# An antibody Fv modelled against ribosomal protein S17

## The starting interface

The starting design was an antibody Fv directed at 30S ribosomal protein S17 from Candidatus Tremblaya phenacola. All structures and binding effects described here came from computation, not experiment.

Target sequence: MVHTIKAVVSSRKSNKTITVTTNTKHKHSLYNKYISKRKRLQVHDENNLFKVGDLVHITNVKPISKTKSWTALFAFNSSYK

Starting design: VH: EVQLVESGGGLVQPGGSLRLSCAASGFTLRYYPIHWVRQAPGKGLEWVGWILAKKDDTDYADSVKGRFTISADTSKNTAYLQMNSLRAEDTAVYYCARDRLYIDYWGQGTLVTVSS VL: DIQMTQSPSSLSASVGDRVTITCRASQDIRYVVAWYQQKPGKAPKLLIYSANKLQSGVPSRFSGSGSGTDFTLTISSLQPEDFATYYCQQHLTMEPTFGQGTKVEIK

A model of the two together, with the target as the first chain:
């Protein structure tokens, strides 16, 4: 099971929390092939380090809150629009 | 100084096995995805798989699933590519590379030749 | 999967020429593109990341542009050491996807 994915920060509206957009593969049951889906996730950012537009690695963790079961591993500043 | 050094390449017969090593220095391998990327003679770059040792997390290209296994020994700061059931189309230079959101450093590569 | 299509497959150019290589993604990958240079017998070397950011130690004659699906690598004045193969790469997902490469040869 893959627990680490890549994502782009889409918003920051709460302390220690970022919202990211991910691209995930979803197996289409009728066509037996993969399609890409874009999802939004809430991700824990303990030190408030990440900005909108940053590329990040995120990983699944024990739930930190009701809606947060992901945390950021690290990111570079990738704020070019 | 970040460095990756591949080793273990060589000549192997079809159906055989080979284990490649990727020794990292200048960074702690455990914390970054490490990719294996191969290049057949005269051809382009083809992704093989990755490992993130911190999470024991791996993924593979469809072309190698079930035949190749990526692992790491964090005490040696080294990743491994175990290749089984080798085929002629697996002949390539194999690179390991560090993923710091983009692949920023590559090893020099090690040649694997699968031939009778 | 996200496919990356490079154009052209090869080109011939002279020292001092302006060289442009394009790359098209099969879907929107925002800015998450890197460009690599590879010389014969050598590993690829990162030139450009985040579509237009220059990697440390890379000469300023290299530049990148684009977003979404269409991306360009430009060499403003080709030098003898720039004859190599160039690859674009998406990294929006954990599985990177490479373009097929563009070989830049001496005319």

Numbering is sequential along each chain, and binder residues are marked VH or VL.

The Fv lay across the target's strands. Target K6 formed a salt bridge with VH D99 and hydrogen bonds with VL H91 and the backbone of VH L101. That leucine rested against target L55, V56, H57 and F76, while VL M94 lay along target T4, I5 and K6. On one flank, VH D57 hydrogen-bonded to target H3 and T4. On the other, VL R30 met target V8 and VL L92 met target N23.

## The heavy-chain loops and the central strands

VH Y32V + VH D59L was predicted to diminish binding. VH Y32 had made no steady contact, and VH D59 had touched target V2. The mutant could not be placed reliably on the target, and these sparse contacts did not explain why.

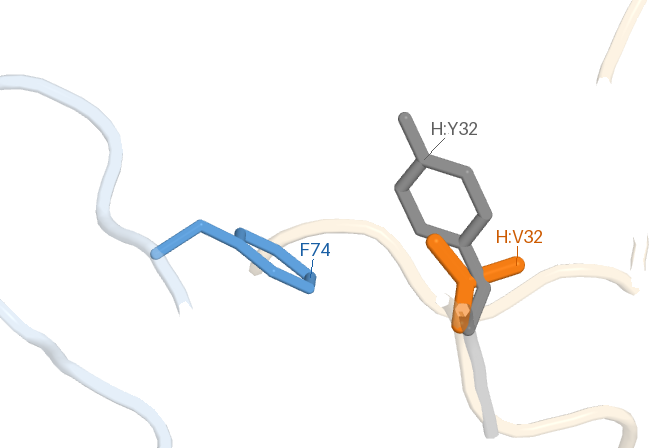
VH Y32V overlaid on the starting pose near target F74, with the old side chain gray, the new one orange and target residues blue. Each close-up shows one of several predicted models, with close polar atoms joined by dashes; a bond that most other predictions lack is treated as absent in the text.

Predicted affinity was far lower for VH Y32D + VH L101R, which had no dependable pose. Arginine would bring charge and length to the largely nonpolar patch around target L55 and F76, a plausible cost, although the aspartate may have contributed.

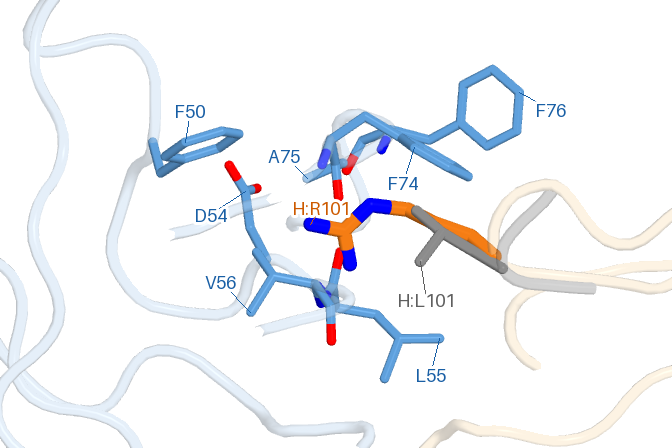
VH L101R overlaid on the starting pose near target L55, V56 and F76.

VH D57E + VH L101G also underperformed severely in silico. Its binding mode was unresolved, but glycine would remove the leucine's packing and loosen the loop, while the longer glutamate might shift the hydrogen bonds to target H3 and T4.

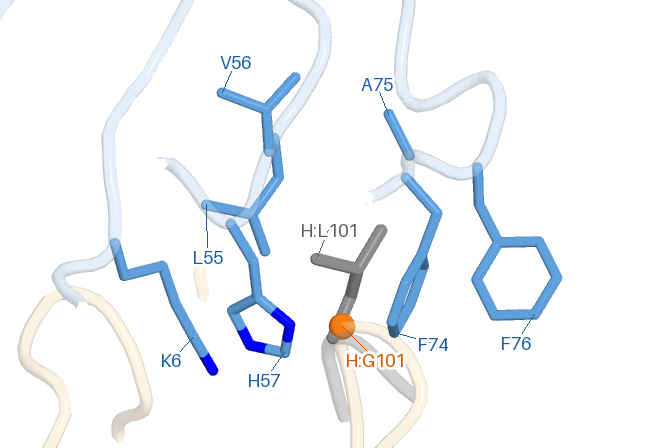
VH L101G superimposed on the starting pose beside target K6, L55, H57 and F76.

Combining VH L101G + VL V32A was predicted to diminish binding greatly. Both original side chains had leaned on target L55, so trimming them probably uncovered that leucine. No convincing complex emerged to confirm this.

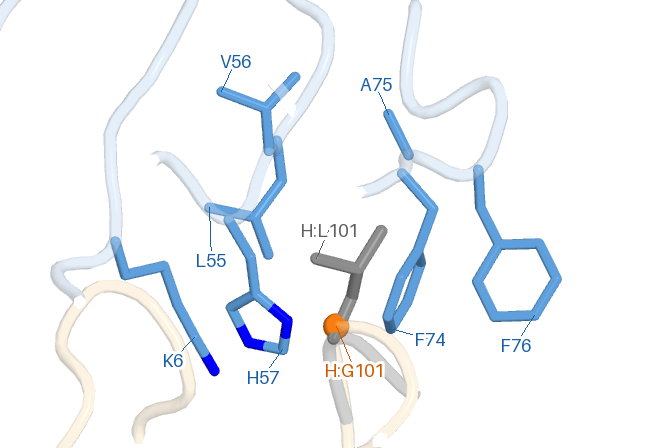
VH L101G in the starting pose, with target L55, V56 and H57 nearby.

## The light-chain loops and their heavy-chain partners

VH Y32S + VL L92V had much lower predicted affinity and no settled placement. Valine is shorter than leucine and branches next to the backbone, which might have spoiled the contact with target N23. Loss of the VH tyrosine was another possible cause.

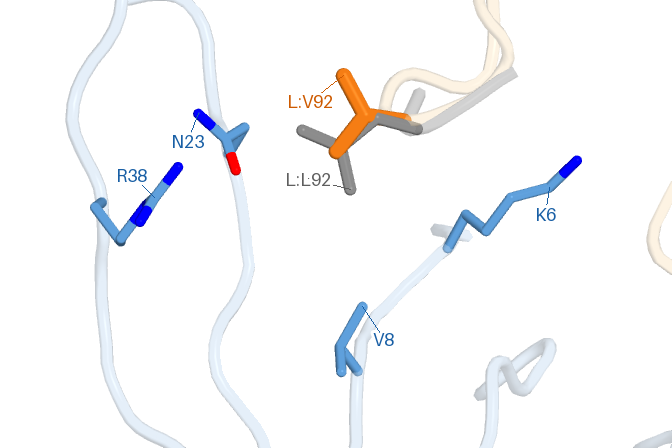
VL L92V overlaid on the starting pose near target K6, V8, N23 and R38.

With VL R30Y + VL L92M, predicted affinity was essentially unchanged. The tyrosine kept the contact with target V8, reached T21 and R38, and hydrogen-bonded to R38. The methionine lay against target A7 and V8 instead of N23. Gains and losses may have cancelled, and neither substitution was kept.

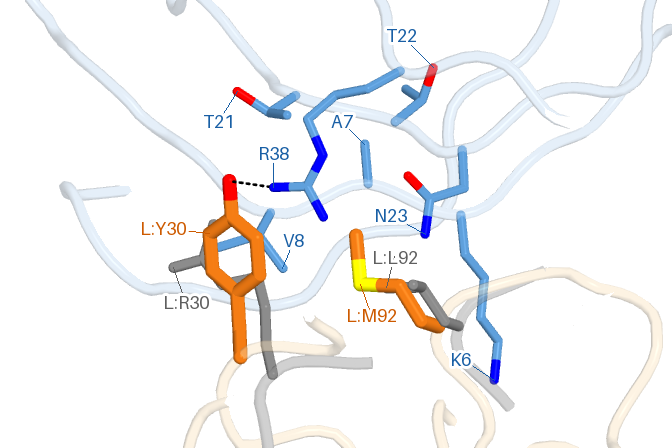
VL R30Y + VL L92M among target A7, V8, T21, N23 and R38.

VL D28Y + VL M94K underperformed by a wide margin in silico, leaving its pose uncertain. The backbone of VL D28 had hydrogen-bonded to target R38, which a tyrosine could in principle also do. Lysine, however, would replace methionine's nonpolar packing with a positive charge beside target K6, a likely mismatch.

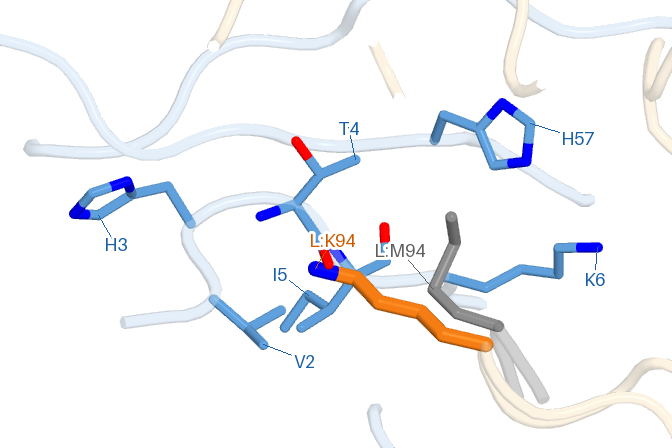
VL M94K laid onto the starting pose alongside target T4, I5 and K6.

A large drop in predicted affinity followed VL Y31D + VL L92I, for which no reliable structure was obtained. VL Y31 had hydrogen-bonded to the backbone of target G53 and L55, probably beyond an aspartate's reach. Isoleucine also shares valine's branching, which may be awkward at VL position 92.

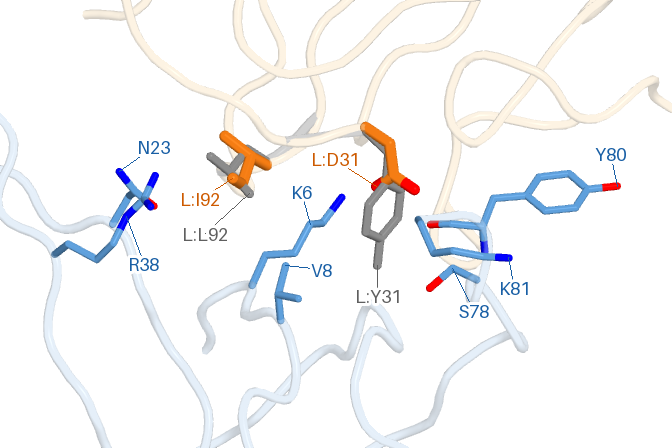
VL Y31D + VL L92I overlaid on the starting pose near target K6, V8, N23 and R38.

VH Y32L + VH L101D was predicted to diminish binding sharply. New contacts could not be assigned, but a carboxylate would be costly to bury where leucine had covered target L55, V56 and F76. Once again, VH Y32 was lost at the same time.

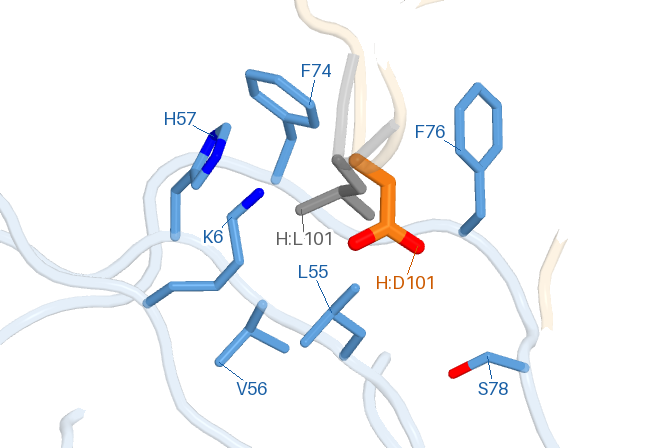
VH L101D superimposed on the starting pose near target K6, L55, V56 and F76.

For VH D57Y + VL Q27R, predicted affinity was far lower and the orientation undetermined. VL Q27 had only grazed target N23 and S36. The likelier cause was therefore the bulky tyrosine, which replaced an aspartate hydrogen-bonded to target H3 and T4.

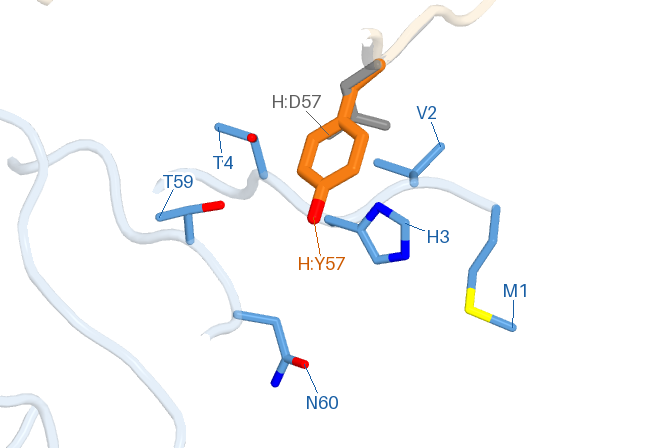
VH D57Y laid onto the starting pose beside target V2, H3 and T4.

VL R30Y + VL M94Y greatly underperformed in silico and gave no credible complex. Because VL R30Y had been tolerated earlier, suspicion fell on VL M94Y. A rigid ring may not fit where flexible methionine followed target T4, I5 and K6. The starting Fv remained the best design so far.

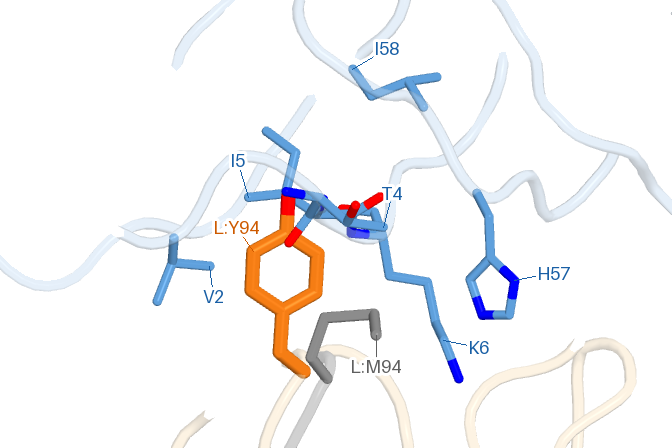
VL M94Y overlaid on the starting pose near target T4, I5, K6 and H57.

## The target's N-terminal segment and neighbouring strands

VH K55Y + VH L101P was predicted to boost binding, and both substitutions were carried forward. Where lysine had touched only target T59, tyrosine also covered V2 and L73. Proline kept the backbone hydrogen bond to target K6 and the contact with L55, but gave up V56, H57 and F76. Hydrogen bonds from VH D57 to target H3 and from VL H91 to target K6 were also lost.

Broader aromatic packing and a stiffer loop may have outweighed these losses, though their shares could not be separated. Unlike arginine, aspartate or glycine, proline offered a nonpolar side chain at VH position 101.

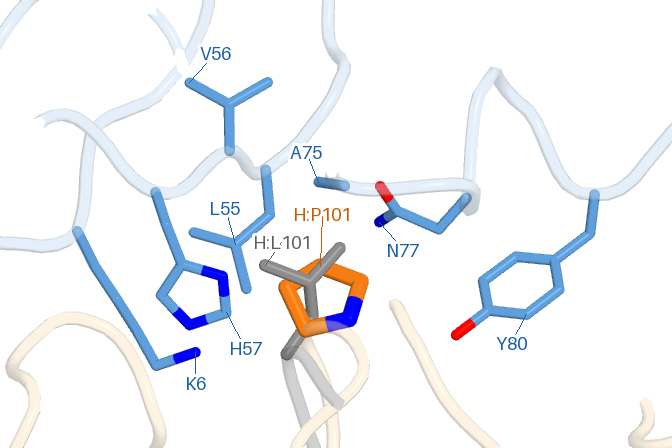
VH L101P with target K6, L55, V56 and H57.

Added to that design, VH D57E + VL T93E outperformed it in silico and became the best design so far. VH E57 preserved the hydrogen bonds to target T4, and its packing moved from target V2 and H3 to H3 and T4. VL T93 had merely brushed target K6 and N23, whereas VL E93 hydrogen-bonded to N23 and lay against K25 in a salt bridge.

That charge pairing plausibly helped. The result also suggested that glycine had been the main liability in VH D57E + VH L101G.

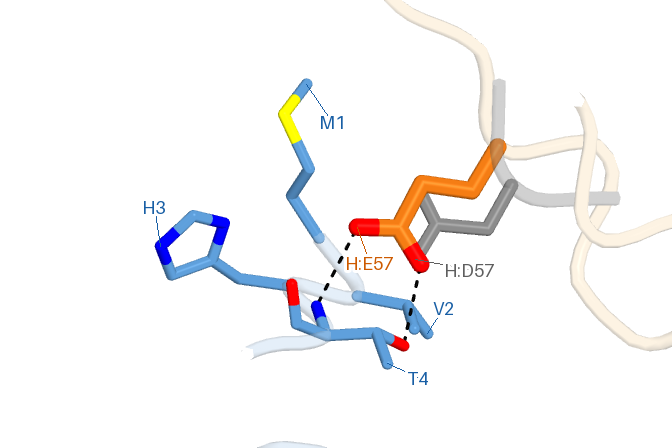
VH D57E beside target M1, V2, H3 and T4.

Predicted affinity was higher again with VH R100N + VL R30W, and this pair was retained too. VH position 100 stayed marginal to the interface. Tryptophan spread across target V8, T21, T22 and R38, where arginine had reached only V8, so it may have buried more surface while relieving repulsion from target R38. Elsewhere, VH Y32 gained contact with target A75, and VL E93 lost its packing against target K25 but kept the salt bridge.

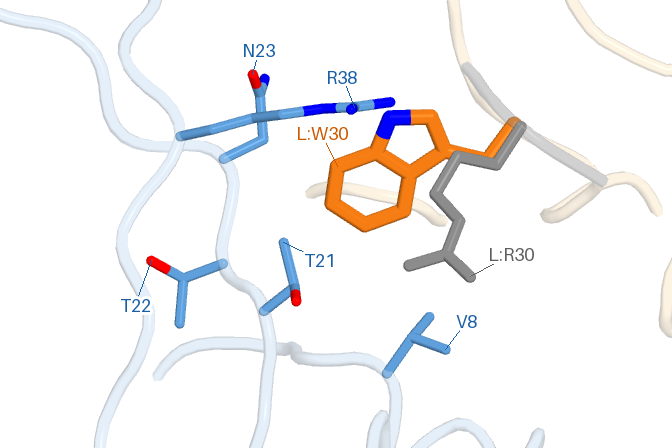
VL R30W with target V8, T21, T22, N23 and R38.

## The polar contacts at target T4 and K6

VH E57L + VH Y102W underperformed the best design so far in silico and was not kept. Leucine still touched target V2 and H3 but could not reproduce the hydrogen bonds to T4, the probable cost. Tryptophan, like tyrosine, simply rested on target L55. New contacts of VH Y31 with target F74 and VL Y31 with target V8 appeared, while those of VH Y32 with target A75 and VH L52 with target L73 disappeared.

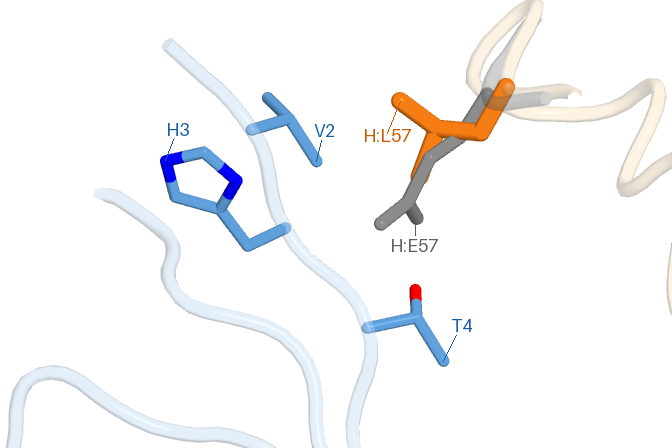
VH E57L next to target V2, H3 and T4.

VH Y32L + VH D99N was predicted to diminish binding severely, with no trustworthy pose. By this stage VH Y32 contacted target A75 and hydrogen-bonded to the backbone of F76, while VH D99 paired with target K6 and hydrogen-bonded to H57. Leucine lacks the hydroxyl and asparagine the charge, so either loss could have mattered.

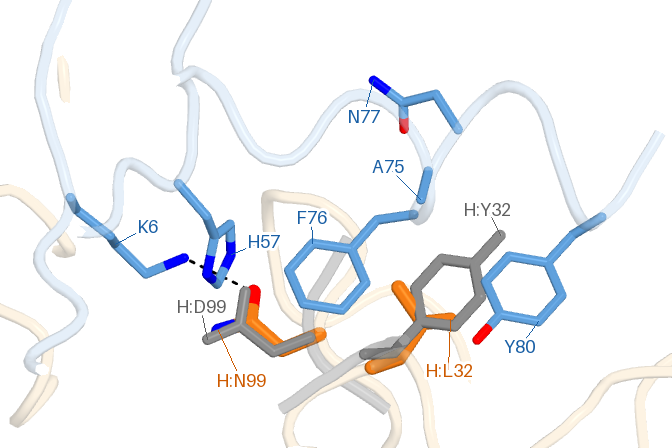
VH Y32L + VH D99N with target K6, H57, A75 and F76.

## The whole interface

The best design overall carried VH K55Y + D57E + R100N + L101P and VL R30W + T93E. Its predicted affinity was far higher than that of the starting Fv, although its interface was modelled with only moderate confidence.

Final design: VH: EVQLVESGGGLVQPGGSLRLSCAASGFTLRYYPIHWVRQAPGKGLEWVGWILAKYDETDYADSVKGRFTISADTSKNTAYLQMNSLRAEDTAVYYCARDNPYIDYWGQGTLVTVSS VL: DIQMTQSPSSLSASVGDRVTITCRASQDIWYVVAWYQQKPGKAPKLLIYSANKLQSGVPSRFSGSGSGTDFTLTISSLQPEDFATYYCQQHLEMEPTFGQGTKVEIK

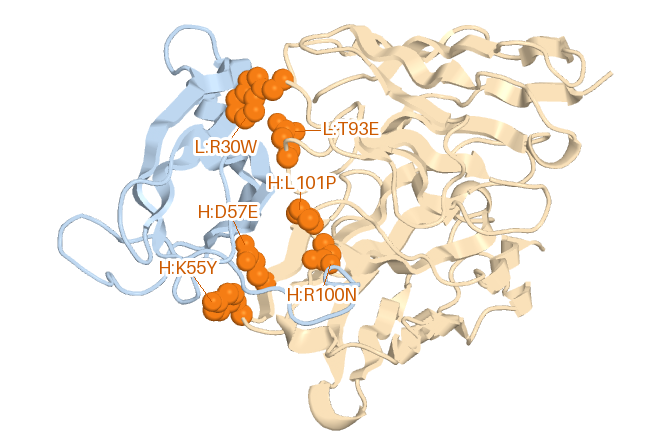
The final complex, with the target pale blue, the binder pale orange and side chains that differ from the start as orange spheres.

Because substitutions came in pairs, preferences at single positions remained inferences. At the centre, the predictions favored an acidic VH D99 facing target K6, a nonpolar proline or leucine at VH 101 against target L55, and a flexible methionine at VL 94. On the flanks, they favored a carboxylate at VH 57 for target T4, another at VL 93 for target K25, and aromatic rings at VH 55 and VL 30 over target V2 and V8, respectively.

The predictions disfavored mutants with charge or glycine at VH 101, lysine or tyrosine at VL 94, or valine or isoleucine at VL 92. They also disfavored those that lost the acids at VH 57 or VH 99, or the tyrosines at VH 32 or VL 31.